The starting design was a nanobody (VHH) modelled against a mostly helical face of the toxin RelE3 from Bacteroidota, with all three of its CDR loops touching the target.

Target sequence: MTIEFDKSFAKSLDKIKNKSLYAKIEKLILELEKSDSIQDLASIKKLTGFKSYYRIRIGEYRIGLEKINENTFRFLIVAHRKDIYKLFP

Starting nanobody: QVQLVESGGGVVQPGRSLRLSCAASGFIFAIRNMGWYRQAPGKQRELVARISVADGTTNYADSVKGRFTISRDNSKNTMYLQMNSLKPEDTAVYYCAARPPGADDDDYDHWGQGTQVTVSS

Backbone model:
Amino acid sequence: MTIEFDKSFAKSLDKIKNKSLYAKIEKLILELEKSDSIQDLASIKKLTGFKSYYRIRIGEYRIGLEKINENTFRFLIVAHRKDIYKLFP
Amino acid sequence: QVQLVESGGGVVQPGRSLRLSCAASGFIFAIRNMGWYRQAPGKQRELVARISVADGTTNYADSVKGRFTISRDNSKNTMYLQMNSLKPEDTAVYYCAARPPGADDDDYDHWGQGTQVTVSS
Repeated sequence: MTIEFDKSFAKSLDKIKNKSLYAKIEKLILELEKSDSIQDLASIKKLTGFKSYYRIRIGEYRIGLEKINENTFRFLIVAHRKDIYKLFP
Repeated sequence: QVQLVESGGGVVQPGRSLRLSCAASGFIFAIRNMGWYRQAPGKQRELVARISVADGTTNYADSVKGRFTISRDNSKNTMYLQMNSLKPEDTAVYYCAARPPGADDDDYDHWGQGTQVTVSS
């Protein structure tokens, strides 16, 4: 599976001063790249009312992502659960 | 396993150019801030150049501004340092380094083994 990174994702991650979160995200991405299906993640949900937007839960944080095609997802943003719905979609 | 492998060093005459490469593996290159450092014998390791992942912002040591250019190619997991108009004071071992997102500008957690650059008549 191919994972792409929007500049907004890199910016939002860089602003979060949390090494533990970064380590969990890196591990998640490496596992996803080996996977054949995004649904293999228990922590992912498709956003109701949107065709191709998904959200991943990691502790108190959420990753917003977009399905580009069956084998490609683009990470768009990471934010605290309190902030994500103001920023994504 | 994280690896950073420098290449492209050598012995050159003053005024010549070299291009260093840093091949990365074992981490997600596309979301890492990267830098080049150098160390001459008997001196402390010093920043040469760094490049931000987010917007490609570059920062250079005053001693190399206008002569050196840092760049990256995320599709090849590779960072570069183009070194033009080389001077004897550029003689050093050059190291690539990776810094996690959100860390301080000098908080690097992965370093390469280094490549020797010697500028001599």

Residues are numbered sequentially along each chain, without an antibody scheme. All structures and binding effects described here were computed, and none was measured.

In the binder's CDR1, I28 lay against target F5, E26, I29 and L30, with a backbone hydrogen bond to E26. Binder A30 touched target F5, and I31 sat among the target's aromatic F5, F9 and Y22. Binder R32 and N33 hydrogen-bonded to target Y22 and D14, respectively. In CDR2, V53 and A54 rested on target A10 and K11. In CDR3, P100 met target Y22, P101 covered target L13, D14 and Y22, the G102 backbone hydrogen-bonded to target D14, and D107 formed a salt bridge with target K19.

Each mutant was made from the baseline, meaning the best design so far, and was compared with it.

With V53→T and A54→S installed in CDR2, the nanobody was predicted to be an equivalent binder, and the baseline stayed. Valine had rested against target A10, whereas threonine, similar in shape but more polar, only grazed it. Serine kept alanine's contact with target K11. This edge of the interface seemed to tolerate small polar side chains without gaining from them.

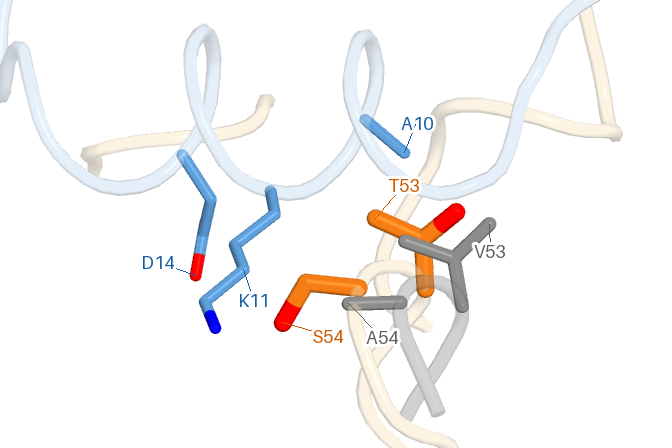
V53→T and A54→S near target A10, K11 and D14, with old side chains in gray, new ones in orange and target residues in blue. In every panel, a dashed line is a polar contact in that particular model; only those that persist from model to model count as bonds in the text.

Next to the baseline, the I31→T mutant was computed to bind worse, and it was set aside. Isoleucine had nestled among target F5, F9 and Y22, while the mutant could not be placed reliably on the target. Threonine keeps the branched shape but is smaller and carries a hydroxyl, which probably suited these aromatic surroundings poorly.

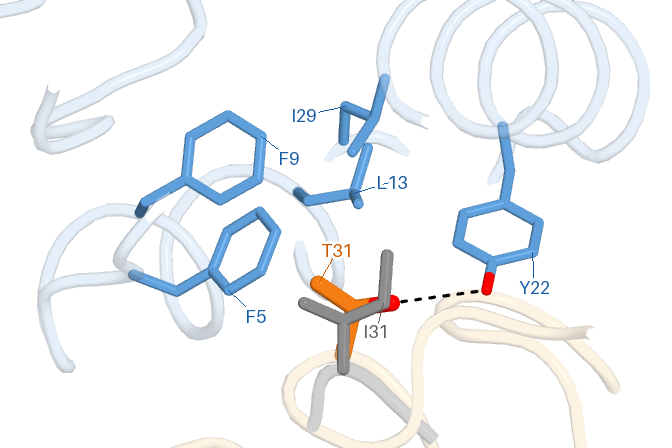
I31→T beside target F5, F9, L13, Y22 and I29.

Carrying P100→T and D107→Y in CDR3, the modelled complex appeared about as stable as the baseline, which was retained. Position 100 exchanged its contact with target Y22 for one with K19, while tyrosine at 107 gave up the K19 salt bridge and found no lasting partner. Binder P101 lost target L13, G102 lost its hydrogen bond to target D14, and binder R99 came near the likewise positive target K17. These changes look unfavorable, so the contacts did not explain the even result.

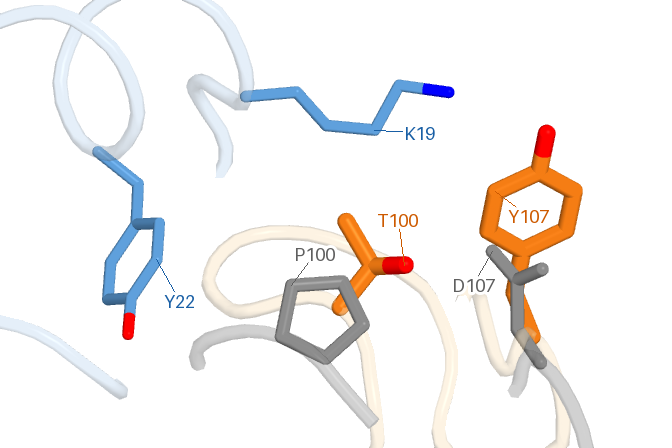
P100→T and D107→Y with target K19 and Y22.

When the binder took on G102→L, the predicted result was weaker binding, and the mutation was dropped. Glycine had bonded to target D14 through its backbone, and with leucine no dependable arrangement emerged. A backbone contact can still depend on the residue, because glycine permits close approaches and loop shapes that a side chain obstructs. That may have been the case here.

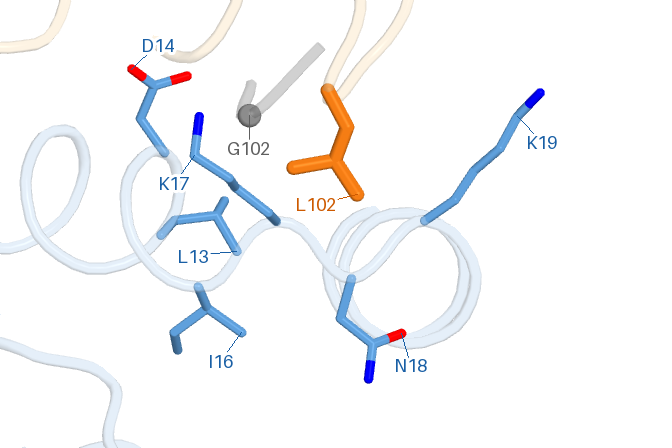
G102→L near target L13, D14, I16, K17, N18 and K19.

Our calculations indicated that N33→S was roughly neutral toward complex formation, so the baseline held. The shorter serine did not maintain asparagine's hydrogen bond to target D14, but binder R99 formed a salt bridge with that same aspartate. One partner for the carboxylate may have compensated for the other.

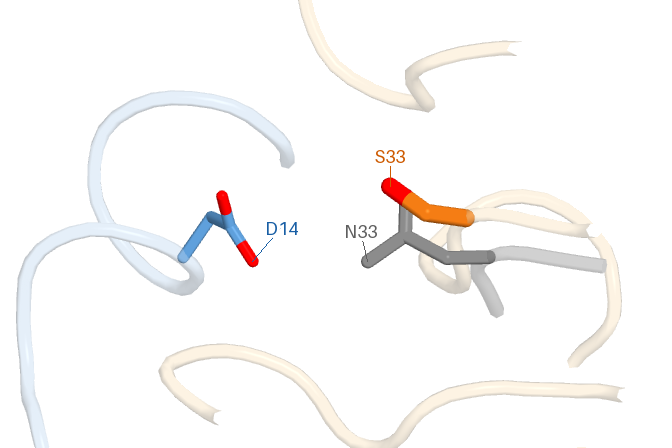
N33→S beside target D14.

With R32→A and D107→P installed, the nanobody was predicted to be an inferior binder, and neither mutation was kept. Arginine had leaned on target Y22 and hydrogen-bonded to it, and aspartate had paired with target K19. The replacements lack those polar groups, and proline also restricts the backbone. The mutant had no well-defined position on the target, and the loss could not be assigned to either mutation alone.

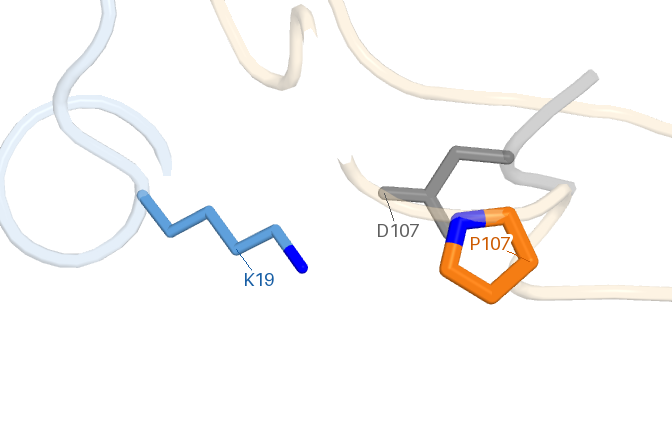
D107→P near target K19, with the mutant laid onto the baseline's pose.

Compared with the baseline, the R32→K mutant bound worse in the calculations and was discarded. Its placement was too uncertain for contacts to be read. Lysine preserves the positive charge but lacks the flat guanidinium group, which can lie against a ring such as that of target Y22. Charge alone was apparently not what made arginine useful.

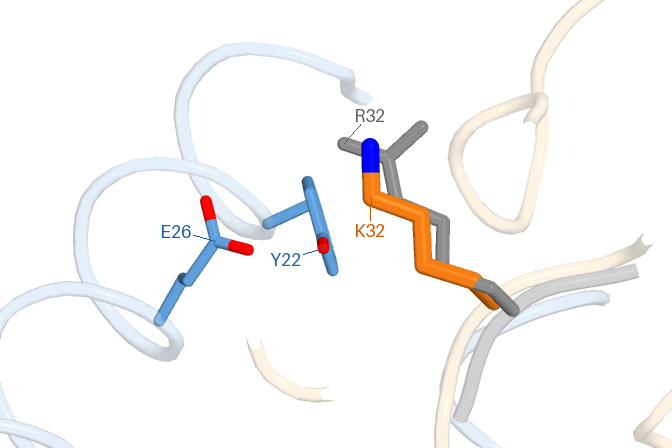
R32→K beside target Y22 and E26.

Carrying A54→S alone, the complex appeared about as stable as the baseline in the model, and alanine stayed. Serine again touched target K11, although the backbone hydrogen bond from binder I28 to target E26 disappeared. Together with the earlier CDR2 mutant, this suggested that a hydroxyl at position 54 mattered little.

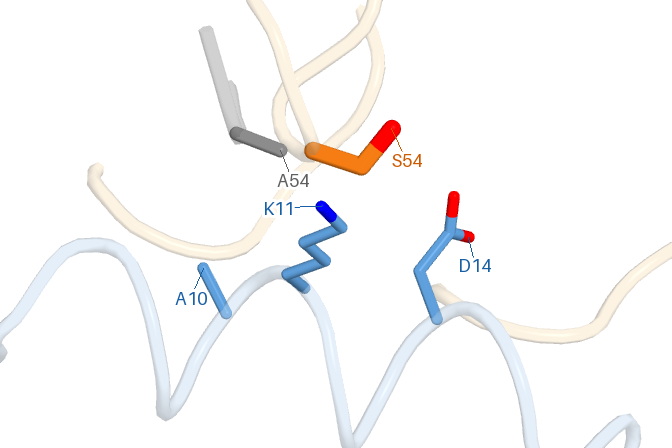
A54→S near target A10, K11 and D14.

Giving the binder I31→F and G102→Y led to a predicted loss in binding, so the baseline was unchanged. Large rings replaced both the isoleucine that met target F5, F9 and Y22 and the glycine that bonded to target D14, and no trustworthy pose resulted. Crowding was plausible at either site, so this pair could not show whether phenylalanine alone would fit at 31.

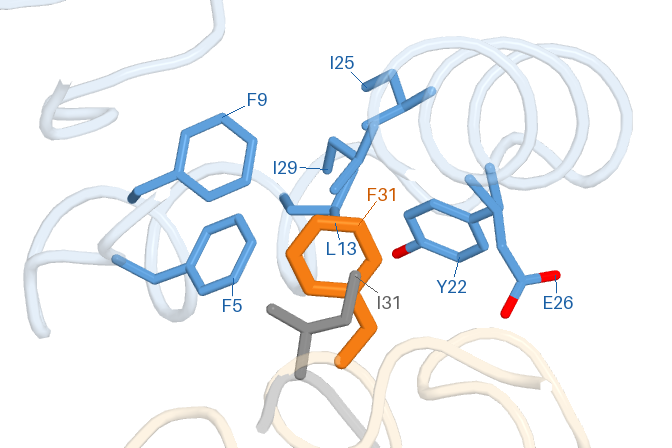
I31→F among target F5, F9, L13, Y22, I25, E26 and I29.

Our calculations indicated that I28→L together with G102→Y disfavored complex formation, and both were left behind. Binder I28 had lain across target F5, E26, I29 and L30, but the mutant's placement was too doubtful to show whether leucine did the same. Since replacing G102 had already been costly by itself, the result said little about leucine at 28.

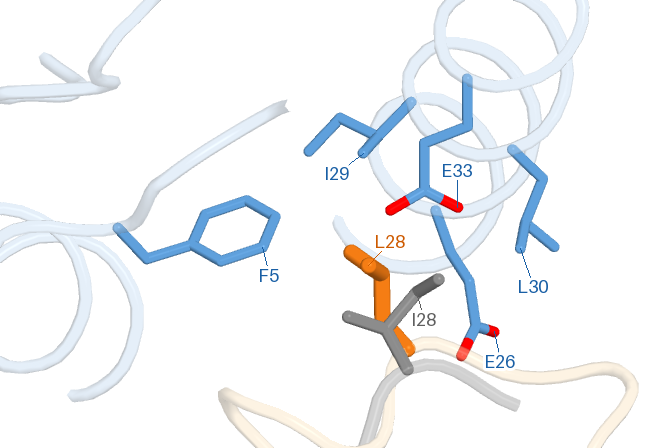
I28→L near target F5, E26, I29, L30 and E33.

With G102→N installed, the nanobody was expected to be a poorer binder, and glycine was retained. The backbone bond to target D14 could no longer be confirmed, because the complex was poorly defined. Asparagine is polar and can adopt some of glycine's unusual backbone angles, so the earlier trouble with leucine probably went beyond hydrophobicity.

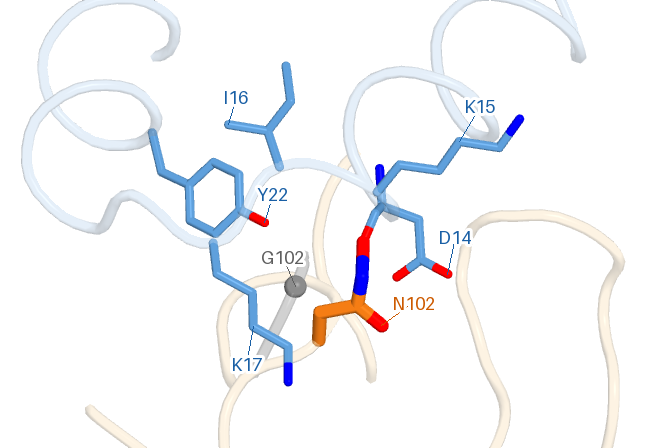
G102→N near target D14, K15, I16, K17 and Y22.

Next to the baseline, the A30→G mutant was predicted to bind about equally well, and it was not adopted. Removing the methyl group ended the steady contact with target F5. That small contact appeared to contribute little, a reminder that a residue can touch the target without being needed.

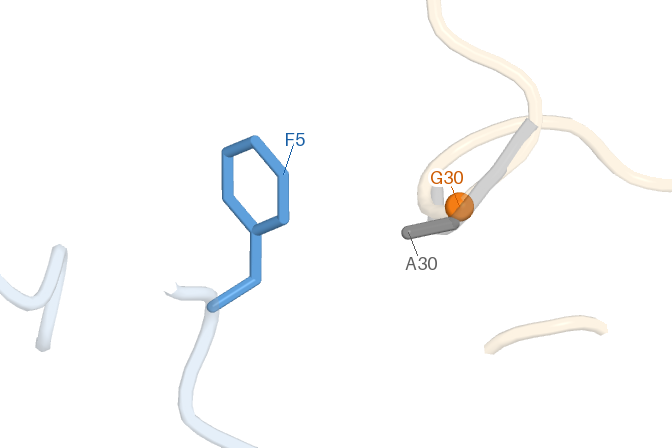
A30→G beside target F5.

Carrying G102→K, the computed complex appeared less stable than the baseline, which stood. Lysine could in principle have paired with target D14, the partner of glycine's backbone, but no convincing binding arrangement was found. Nonpolar, polar and charged replacements had now each fared worse, pointing to a need for glycine's small size or flexibility.

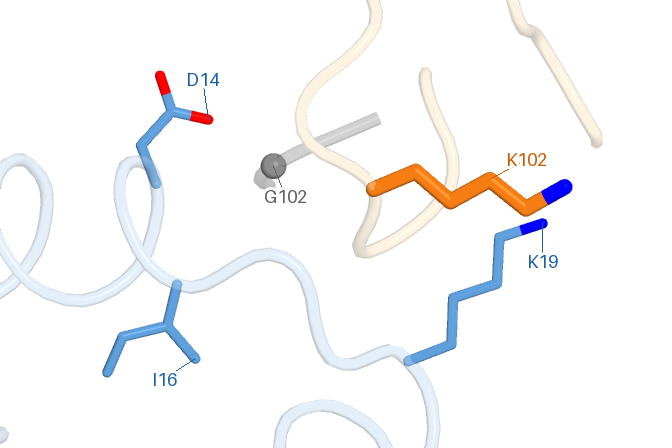
G102→K near target D14, I16 and K19, with the mutant laid onto the baseline's pose.

When the binder took on R32→M, the result was a predicted improvement in binding, and this mutant became the baseline. Methionine stayed against target Y22 without arginine's hydrogen bond. Elsewhere, salt bridges formed from binder R99 to target D14 and from binder D109 to target K19. Binder I28 lost target L30 and its backbone bond to E26, and A30 left target F5. Given the poorer result with lysine, an uncharged, flexible side chain may have suited the tyrosine ring better, though the new salt bridges could also have contributed.

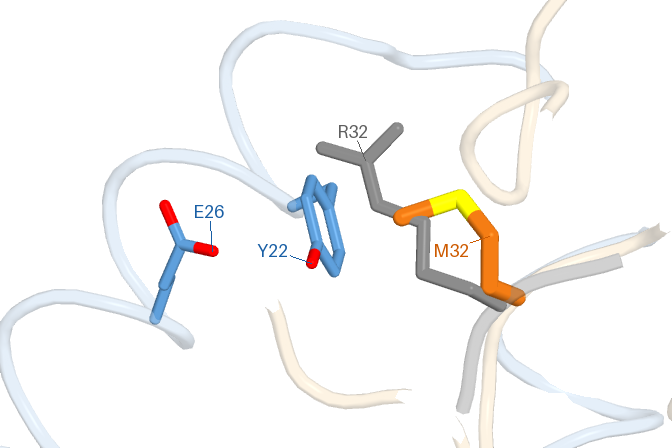
R32→M beside target Y22 and E26.

Our calculations indicated that I31→L favored complex formation, and it joined M32 in a new baseline. Leucine touched target F5, F9, A10 and Y22, just as isoleucine had in the preceding baseline. Binder I28 gained a backbone hydrogen bond to target Y22, while P100 lost contact with that ring. Moving the side chain's branch point while keeping its size and nonpolar character may have adjusted how CDR1 settled onto the aromatic patch.

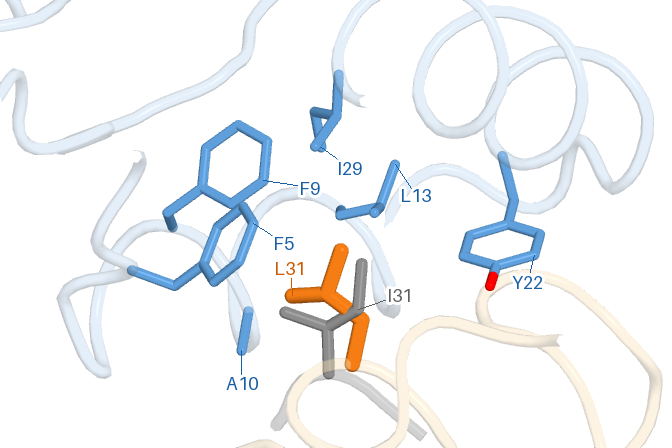
I31→L among target F5, F9, A10, L13, Y22 and I29.

With N33→D and V53→F installed, the nanobody was predicted to be a far inferior binder, and both mutations were rejected. Asparagine had hydrogen-bonded to target D14 and valine had rested on target A10, but the mutant could not be positioned with any assurance. Aspartate may have repelled D14, and phenylalanine may have been too bulky beside A10. Serine and threonine, tolerated earlier at these positions, posed neither problem. Neither new mutation was tested alone, so their shares of the loss remained unknown.

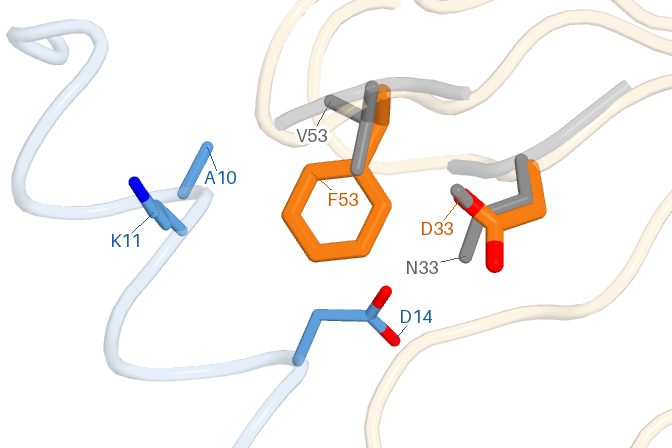
N33→D and V53→F near target A10, K11 and D14, with the mutant laid onto the baseline's pose.

Next to the baseline, the mutant combining L31→I and P100→W was computed to bind better, and it became the baseline. Proline at 100 had by then been touching target K19, whereas tryptophan spread across target L13, Y22, I25 and E26. The nanobody shifted on the target. The restored I31 met only target F5 and F9, giving up leucine's contacts with A10 and Y22. Binder F27 moved onto target F5, E26 and I29, while I28 lost F5, E26 and its backbone bond to Y22.

Because L31→I undid an earlier mutation, this mutant differed from the R32→M design only by tryptophan, and it had surpassed that design's successor. The gain therefore most likely came from the broad indole ring, which can cover nonpolar surface beyond the reach of proline or threonine. Leucine at 31 was not tested alongside it.

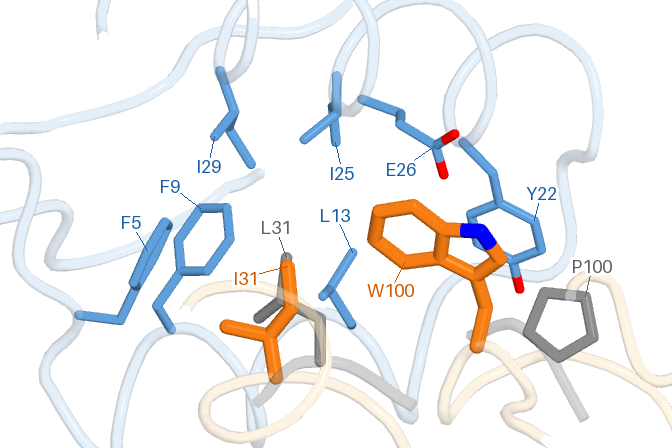
L31→I and P100→W with target F5, F9, L13, Y22, I25, E26 and I29.

Carrying D104→Y in CDR3, the modelled complex appeared less stable than the baseline, so aspartate was kept. D104 had formed a salt bridge with target K17, whereas tyrosine made no persistent contact. Binder G102 gained a backbone hydrogen bond to K17, but A103 lost its own to target Y22. The likeliest reading was that a neutral ring could not replace the charge pair at this target loop.

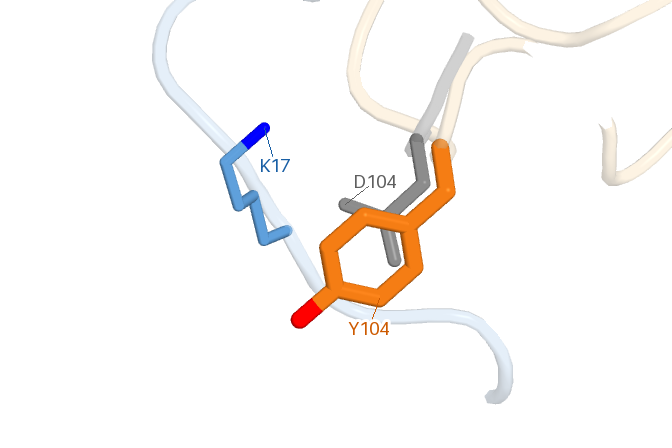
D104→Y beside target K17.

The best design overall carried R32→M and P100→W, with position 31 back at its original isoleucine. It was predicted to bind far better than the starting nanobody, although its interface was modelled with only moderate confidence.

Final nanobody: QVQLVESGGGVVQPGRSLRLSCAASGFIFAIMNMGWYRQAPGKQRELVARISVADGTTNYADSVKGRFTISRDNSKNTMYLQMNSLKPEDTAVYYCAARWPGADDDDYDHWGQGTQVTVSS

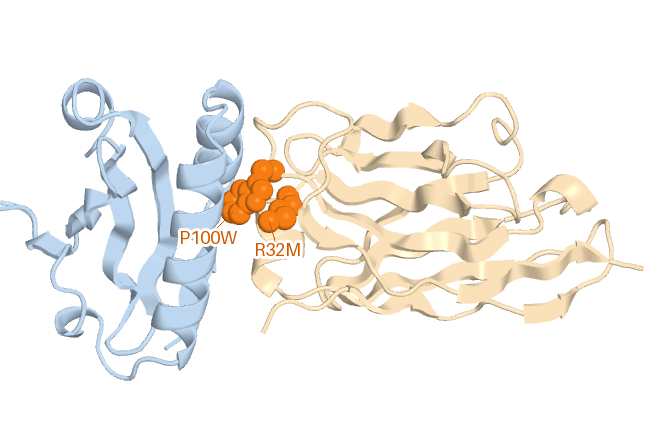
The whole final complex, with the target in pale blue, the binder in pale orange and the side chains changed by R32→M and P100→W as orange spheres.

Taken together, the predictions favored a binder that covered the nonpolar surface around target F5, F9, L13, Y22, I25 and I29. In the final model, that work fell to a large aromatic at binder position 100, phenylalanine at 27, proline at 101 and an aliphatic side chain at 31, where both isoleucine and leucine served. Methionine was preferred at 32, although it was not among the final contacts. Glycine was favored at 102, where the backbone ended up hydrogen-bonded to target L13 and Y22, with the A103 backbone also reaching Y22. Around this core, the binder's acidic D104 and D107 paired with target K17 and K19, and H110 hydrogen-bonded to target E26.

The predictions argued against adding a side chain at binder position 102, and against threonine at 31, lysine at 32 or trading the acid at 104 for tyrosine. They weighed most heavily against an acid at 33 combined with a bulky ring at 53. Small, uncharged replacements at 30, 33, 53 and 54 were tolerated but brought no predicted gain.